# Refining a minibinder against Clostridium FlgN

The target was the FlgN protein from Clostridium.

Target sequence: MEQMELDMRQVLKLLEKRYASILEIARLTRELEDALGRDDRASALLTLQMRADEMAKADEYMEEIWKMGESNAQNLQKLRWLFRTEPSAASEEGEEERAVYSLRKKICQMVERLQASDKRLSQRVAGLKSYYGTTIKI

Starting binder sequence: MKKIKLTPELEEKLEKLYEKAKEFGQLKGMIVLSFIINLMKGYSDYENKNAKKILEDIIAYAEKVIEEAEKEFKELE

Backbone model:
């Protein structure tokens, strides 16, 4: 006589908090790019730490979602389906499932942008000189 | 400028952890590991000692991140 169904509203609430943290990571990534462009090592290191802290928060929200599946196998199976199913399959689901897929897509797009930004940053740290001939150091 | 390269063993470990992080939606693993992998593939030579020191510090940090990710993923199994 456990939880009967997965609490979809709570899943969405946690996923929205995760998305908000990812938006903050994106803002901090722009700050990091700016600090590295000025060769401001102190600001860059602080921003890296703040970004890591925000990543931990975003990861905690996802861990809380996964923990909602620990109550029973049916809920865990639904969570695995919600986060592994292609978004196009969501067109025949309920309103809450469609909201999860929509938010997954936004998160995926933002993570891809972050990875592209970090690729550019790694090239600068790897010794590619800036416009002013300064090697960016972390 | 001296090259810094991924060892085949380290590269394989990082890529496996990256794929695990992706499966479970762990941003620390996805973004930090992809940054480290790209950093190490992007170096062809060092121009100064400070760049080499920074890369060594980042590799040490990556090893710590890998340990934490392995612990977290084990808890999900």
């Amino acid at each position: 006589m456990e939880q009967m169904e997965l609490d979809m509203r709570q899943v969405l609430k946690l996923l929205e908090k995760r998305y908000a943290s990812i938006l903050e990571i994106a803002r901090l990534t722009r700050e990091l790019e700016d600090a590295l462009g000025r060769d401001d090592r102190a600001s860059a290191l602080l921003t890296l730490q703040m970004r890591a802290d925000e990543m931990a928060k975003a990861d905690e929200y996802m861990e809380e979602i996964w923990k909602m599946g620990e109550s029973n196998a049916q809920n865990l199976q639904k969570l695995r389906w919600l986060f592994r199913t292609e978004p196009s399959a969501a067109s025949e689901e309920g309103e809450e499932e469609r909201a999860v897929y929509s938010l997954r897509k936004k998160i995926c797009q933002m993570v891809e942008r972050l990875q592209a930004s970090d690729k550019r940053l790694s090239q600068r740290v790897a010794g590619l000189k800036s416009y002013y001939g300064t090697t960016i150091k972390i | 400028m001296k090259k810094i390269k991924l060892t085949p063993e380290l590269e394989e470990k990082l890529e496996k952890l990256y794929e695990k992080a992706k499966e479970f939606g762990q941003l620390k693993g996805m973004i930090v590991l992809s940054f480290i992998i790209n950093l190490m593939k992007g170096y062809s030579d060092y121009e100064n000692k400070n760049a080499k020191k920074i890369l060594e510090d980042i590799i040490a940090y990556a090893e710590k991140v890998i340990e934490e990710a392995e612990k977290e993923f084990k808890e999900l199994e």

All structures and outcomes were computed rather than measured, with each mutation judged by how a structure prediction model scored the interface.

## The binder's central helix and its flanking loops

The first variant combined Leu39Val, in the binder's second helix, with Tyr43Phe, in the following loop, and was inferior to the starting design by the score. The mutations shortened a hydrophobic side chain and removed a hydroxyl group. Neither design could be placed reliably on the target, so contacts offered no explanation, and the start remained the baseline.

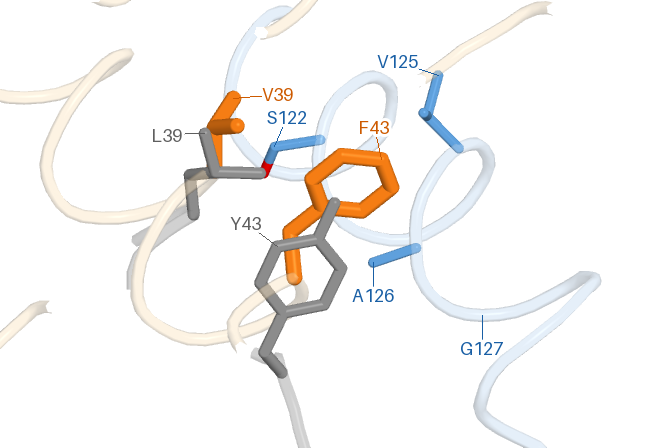
Leu39Val and Tyr43Phe, with old side chains in gray, new ones in orange, and target Ser122, Val125, Ala126 and Gly127 in blue. Here and below, any dashes link polar atoms that lie close in one sampled model; only those that persist from model to model count as bonds in the text.

Gln26Asn, in the loop before the second helix, and Ala69Lys, in the third helix, together gave a far superior score. The binder now had a credible predicted position, yet Asn26 only grazed target Asp59 and Lys69 had no consistent partner. These contacts did not explain the gain, and neither mutation could be credited alone. Both entered the baseline.

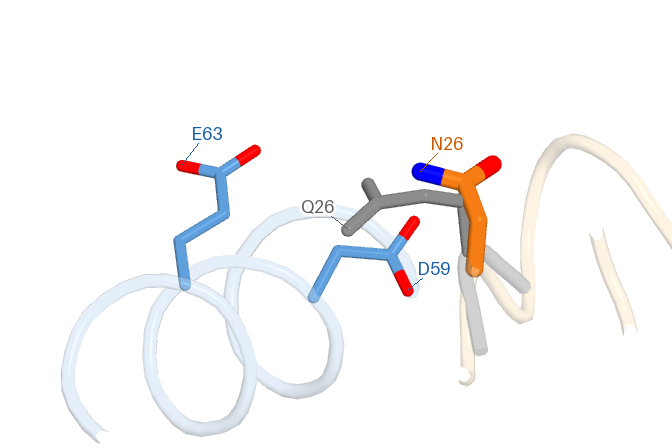
Gln26Asn with target Asp59 and Glu63.

## The third helix and the target surface around Trp66

Phe73Leu, in the third helix, was inferior by the score and was not kept. Phe73 had made no persistent contact, while the smaller leucine brushed target Trp66, Leu76 and Arg80. The binder shifted, losing the packing of its Tyr18 against target Gln115 and the hydrogen bond from its Leu76 backbone to target Arg80. The ring may therefore have helped position the binder indirectly.

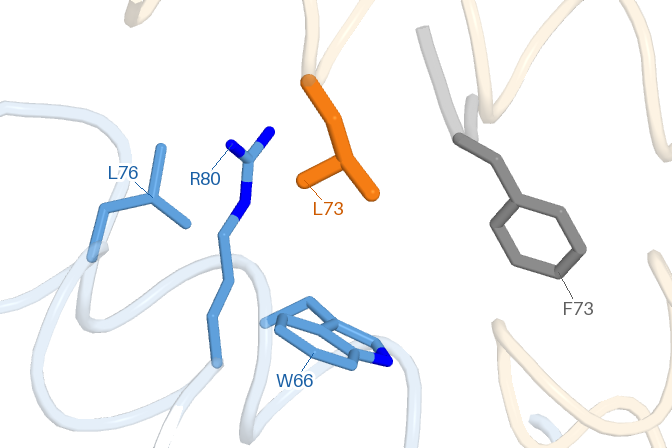
Phe73Leu with target Trp66, Leu76 and Arg80, the old binder overlaid on the new pose.

A variant carrying Leu39Phe and Glu72Arg proved superior by the score. In the third helix, Glu72 had held a negative charge near target Glu63, whereas arginine formed salt bridges with both Glu63 and Glu70. Phe39 touched target Ser122 more lightly than leucine had. As the binder moved, its Val32 met target Thr135 and Ile136 and its Ser34 met Gln115, although some other contacts were lost. Turning repulsion into attraction was a plausible cause, but the mutations were not separated, and both were carried forward.

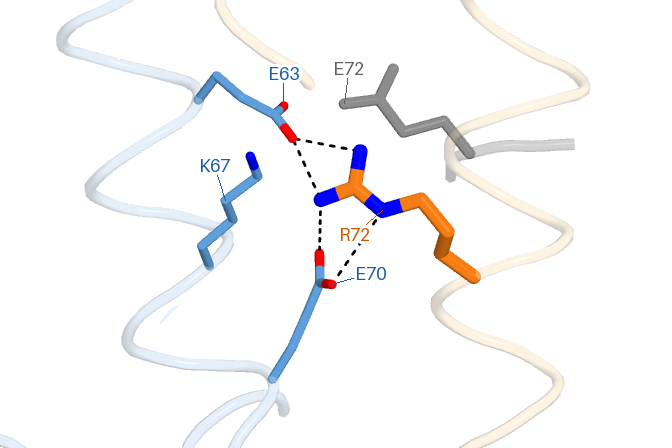
Glu72Arg with target Glu63, Lys67 and Glu70, the old binder overlaid on the new pose.

## The first and third helices

Pairing Tyr18Trp with Leu76Ala made the design far inferior by the score. In the first helix, tryptophan still rested against target Gln115 but lacked tyrosine's hydrogen bond to it. In the third, alanine kept contact with the target's own Leu76 but no longer reached Glu70. Binder Asp57 also lost its hydrogen bond to target Tyr132. Either mutation could have been responsible, and both were dropped.

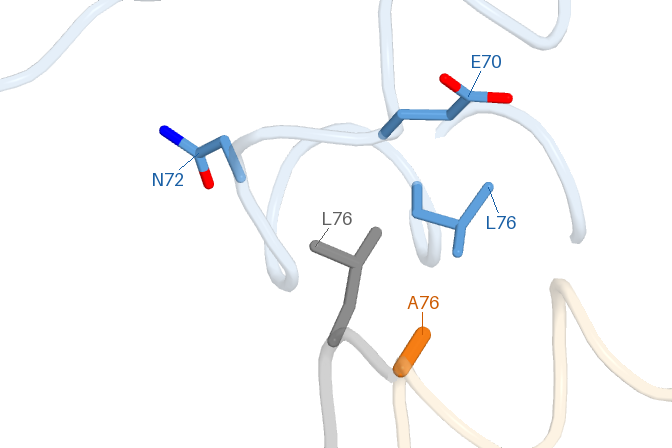
Binder Leu76Ala with target Glu70, Asn72 and Leu76.

Phe24Val with Asn50Ala was also far inferior, leaving the baseline unchanged. The backbone of Phe24, in the first helix, had hydrogen-bonded to target Trp66, while Asn50, in the third, had skimmed target Lys129. The variant had no reliable placement. Valine's branched side chain suits helices poorly and might have disturbed that backbone, but no contacts were available to support the idea.

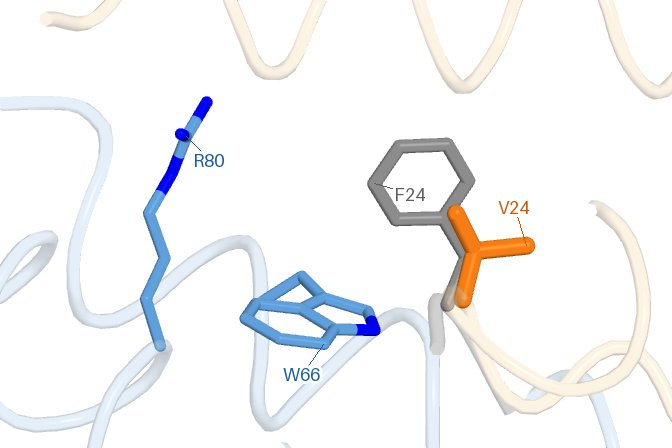
Phe24Val with target Trp66 and Arg80.

The neighboring mutations Glu23Leu and Phe24Met produced a far inferior score and were discarded. Methionine preserved the backbone hydrogen bond to target Trp66, but Leu23 exchanged a salt bridge with target Arg80 for packing against Arg84. Farther away, binder Ile54 left target Tyr132 as binder Phe35 met it. Losing the charge pair may have mattered, though a cost from methionine could not be excluded.

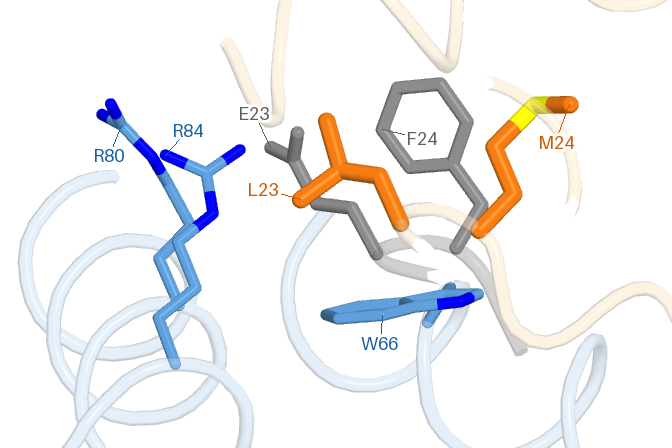
Glu23Leu and Phe24Met with target Trp66, Arg80 and Arg84.

Arg72Lys alone was far inferior by the score. Lysine retained the positive charge and the salt bridge to target Glu70, but lost the one to Glu63. Binder Tyr18, Tyr46 and Ile54 also lost packing, despite new polar contacts elsewhere. Arginine's broad guanidinium group probably spanned the two glutamates better than lysine's single amino group could, and arginine stayed.

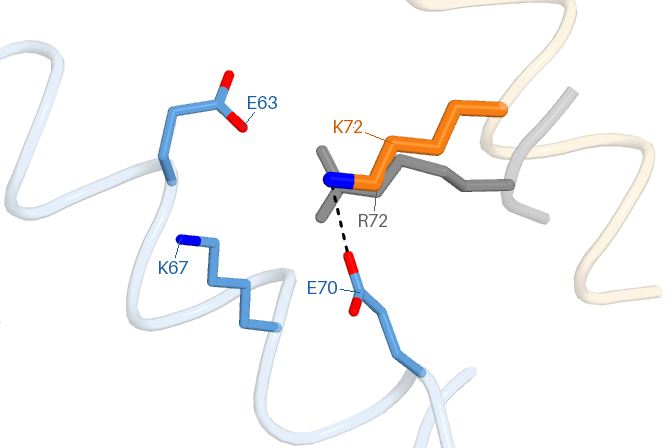
Arg72Lys with target Glu63, Lys67 and Glu70.

## The target surfaces around Tyr131 and Trp66

Ile31Leu, in the second helix, was superior by the score and joined the baseline. Both isomers lay against target Met55, but with leucine the binder's backbone also hydrogen-bonded to target Tyr131. Binder Lys28 gained a hydrogen bond to the backbone of target Thr135, and binder Phe35 and Phe39 settled against Leu121 and Ser122, respectively, while binder Val32 and Tyr46 lost some packing. Moving the side chain's branch outward seemed to let the helix seat better.

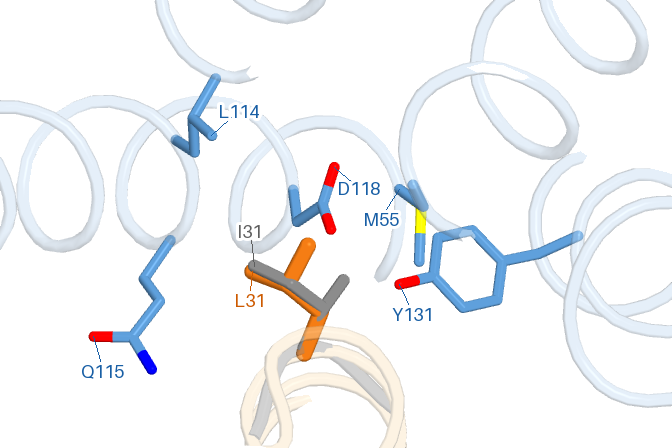
Ile31Leu with target Met55, Leu114, Gln115, Asp118 and Tyr131.

Against this baseline, Asn50Asp with Arg72Lys was far inferior and was not retained. Asp50 lost asparagine's faint contact with target Lys129, and Lys72 again bridged to Glu70 without Glu63. The new hydrogen bonds from binder Lys28 and Leu31 also disappeared. The result agreed with the earlier cost of lysine at position 72, leaving aspartate's own effect unknown.

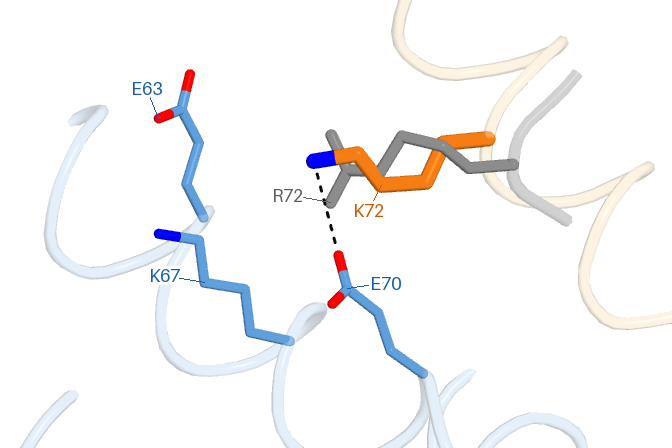
Arg72Lys with target Glu63, Lys67 and Glu70.

Phe24Tyr with Tyr46Val scored about level with the baseline, and neither was adopted. Tyr24 maintained the backbone hydrogen bond to target Trp66, and Val46, in the loop after the second helix, lay against target Val125 as tyrosine had. Neither contact appeared to require the original side chain.

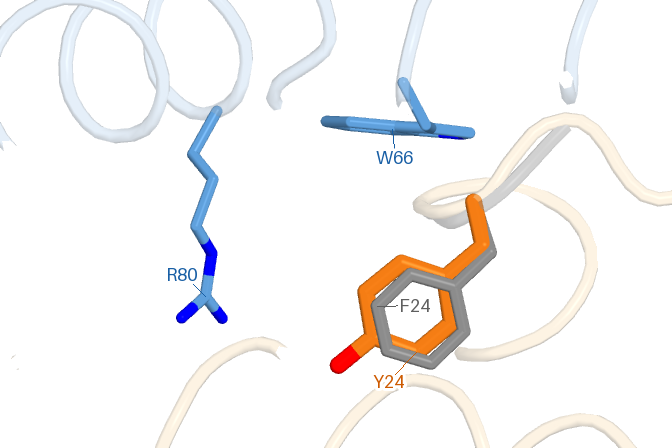
Phe24Tyr with target Trp66 and Arg80.

With Leu31Gln, the score was far inferior. Glutamine still touched target Met55 and formed side-chain hydrogen bonds to Asp118 and Tyr131. However, binder Ser34 came away from target Gln115, and binder Phe35 from Asp118 and Leu121. Burying an amide strips it of water, and the new bonds may not have repaid that cost or the disturbed packing. Leucine stayed.

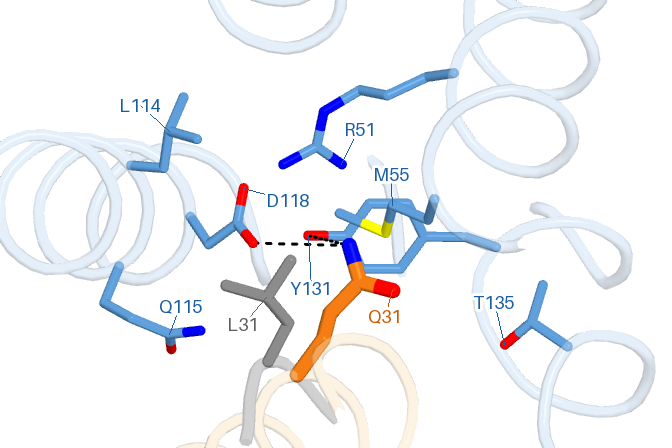
Leu31Gln with target residues including Met55, Gln115, Asp118 and Tyr131.

Phe73Leu, tried on the current baseline, was far inferior by the score and was set aside. By now the ring nestled against target Trp66, Leu76 and Arg80, of which leucine reached only Leu76. Binder Leu31 also lost its bond to target Tyr131, and binder Phe35 its packing against Asp118 and Leu121. Both tests of this mutation suggested that the larger aromatic side chain helped seat the binder.

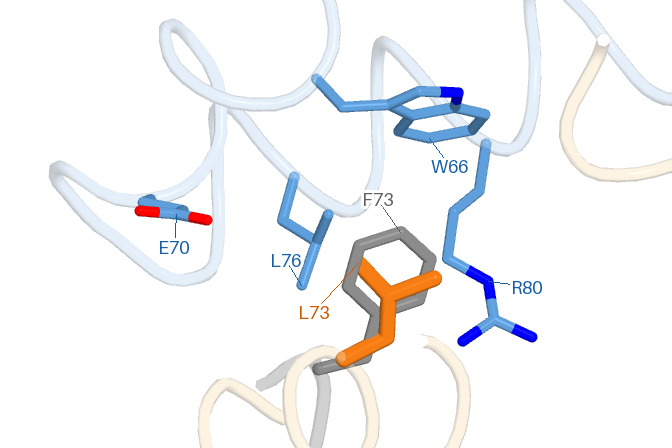
Phe73Leu with target Trp66, Glu70, Leu76 and Arg80.

## Around the ends of the central helix

Lys28Arg, at the start of the second helix, and Asp57Glu, in the third, together scored far inferior to the baseline and were rejected. Arginine gained packing and a salt bridge at target Asp59 but lost lysine's hydrogen bond to the Thr135 backbone. The longer Glu57 gave up aspartate's hydrogen bond and packing with target Tyr132 and only grazed Ile138. Both mutations thus removed contacts with the target's C-terminal stretch, and either could have contributed.

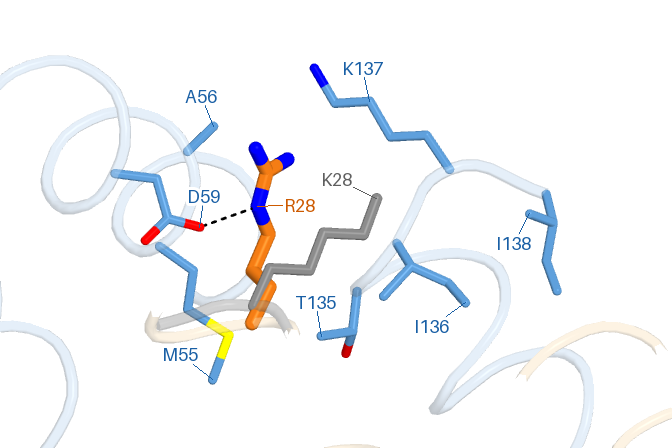
Lys28Arg with target residues including Met55, Ala56, Asp59 and Thr135.

Combining Phe24Tyr with Lys28Arg gave an inferior score, so the baseline stood. Tyr24 added packing against target Trp66. Arg28 again paired with target Asp59, but its backbone no longer bonded to that residue, and the link to Thr135 was gone. Binder Leu31 and Phe35 lost contacts as well, which the additions apparently did not offset.

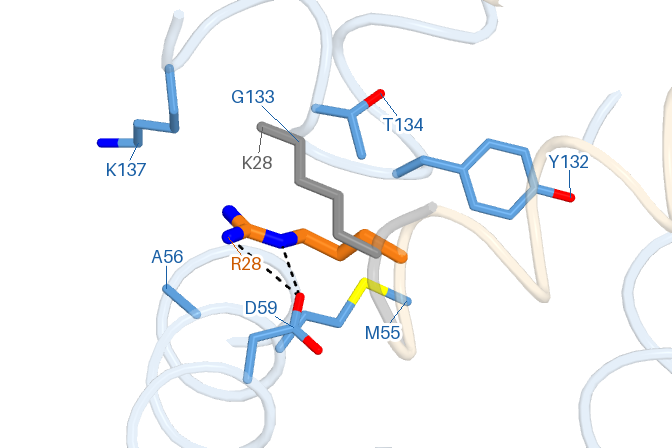
Lys28Arg with target residues including Met55, Ala56, Asp59 and Tyr132.

The variant with Lys28Arg and Tyr46Val was far inferior by the score and was not kept. Arg28 once more traded the bond to target Thr135 for a salt bridge with Asp59, and Val46 lost hold of target Val125. Every Arg28 variant also lost the contacts of binder Leu31 with target Tyr131 and binder Phe35 with target Leu121. This pattern implicated arginine, although it was never tested alone.

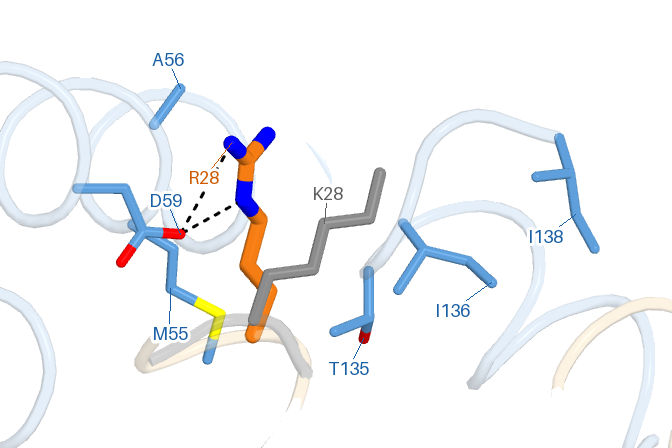
Lys28Arg with target Met55, Ala56, Asp59, Thr135, Ile136 and Ile138.

Tyr43Asp, in the loop after the second helix, was inferior by the score, and tyrosine was retained. The ring had lain against target Gln123 and Val125 while its hydroxyl bonded to the Gln123 backbone. Aspartate made no lasting contact, probably because it was too short and polar for this surface. Binder Phe39 and Lys69 also lost packing against target Ser122 and Trp66, respectively.

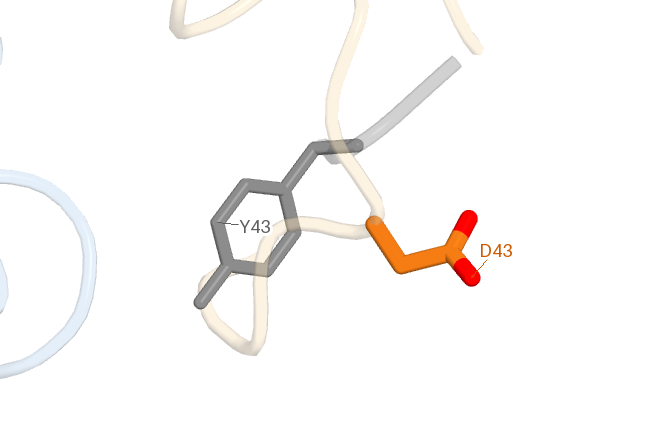
Tyr43Asp, with the old binder overlaid on the new pose and no target residue near enough to draw.

## The interface as a whole

The best design overall carried Gln26Asn, Ile31Leu, Leu39Phe, Ala69Lys and Glu72Arg. It was far superior to the start by the score, with a confidently predicted interface.

Final binder sequence: MKKIKLTPELEEKLEKLYEKAKEFGNLKGMLVLSFIINFMKGYSDYENKNAKKILEDIIAYAEKVIEEKEKRFKELE

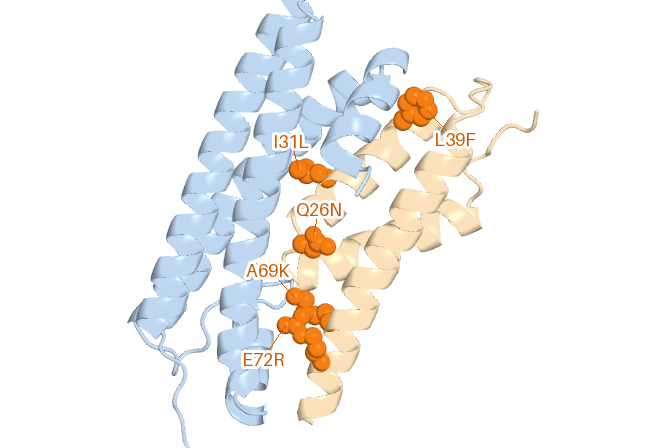
The final complex, with the target in pale blue, the binder in pale orange, and side chains that differ from the start as orange spheres.

The predictions favored a largely hydrophobic face on the binder's second helix. Leu27 met target Ile22 and Val111, Leu31 met Met55, and Phe35 and Phe39 covered the surface around Ser122 and Leu128. At position 31, leucine was preferred to isoleucine or glutamine. Lys28 and Tyr43 flanked this face with hydrogen bonds to the target's backbone.

On the third helix, the predictions favored arginine at 72 for target Glu63 and Glu70, and phenylalanine at 73 for target Trp66, Leu76 and Arg80. Binder Lys69 also paired with Glu63 in the final model. Polar links from binder Tyr18, Glu23 and Asp57 to target Gln115, Arg80 and Tyr132, respectively, looked worth preserving, as did an aromatic residue at binder position 24 and leucine at 76, though these were altered only in pairs.

The predictions argued against an acidic residue facing the target's glutamates, smaller side chains at 43 or 73, and probably arginine at 28. Added hydrogen bonds or salt bridges did not improve predicted binding when they came at the expense of the second helix's packing.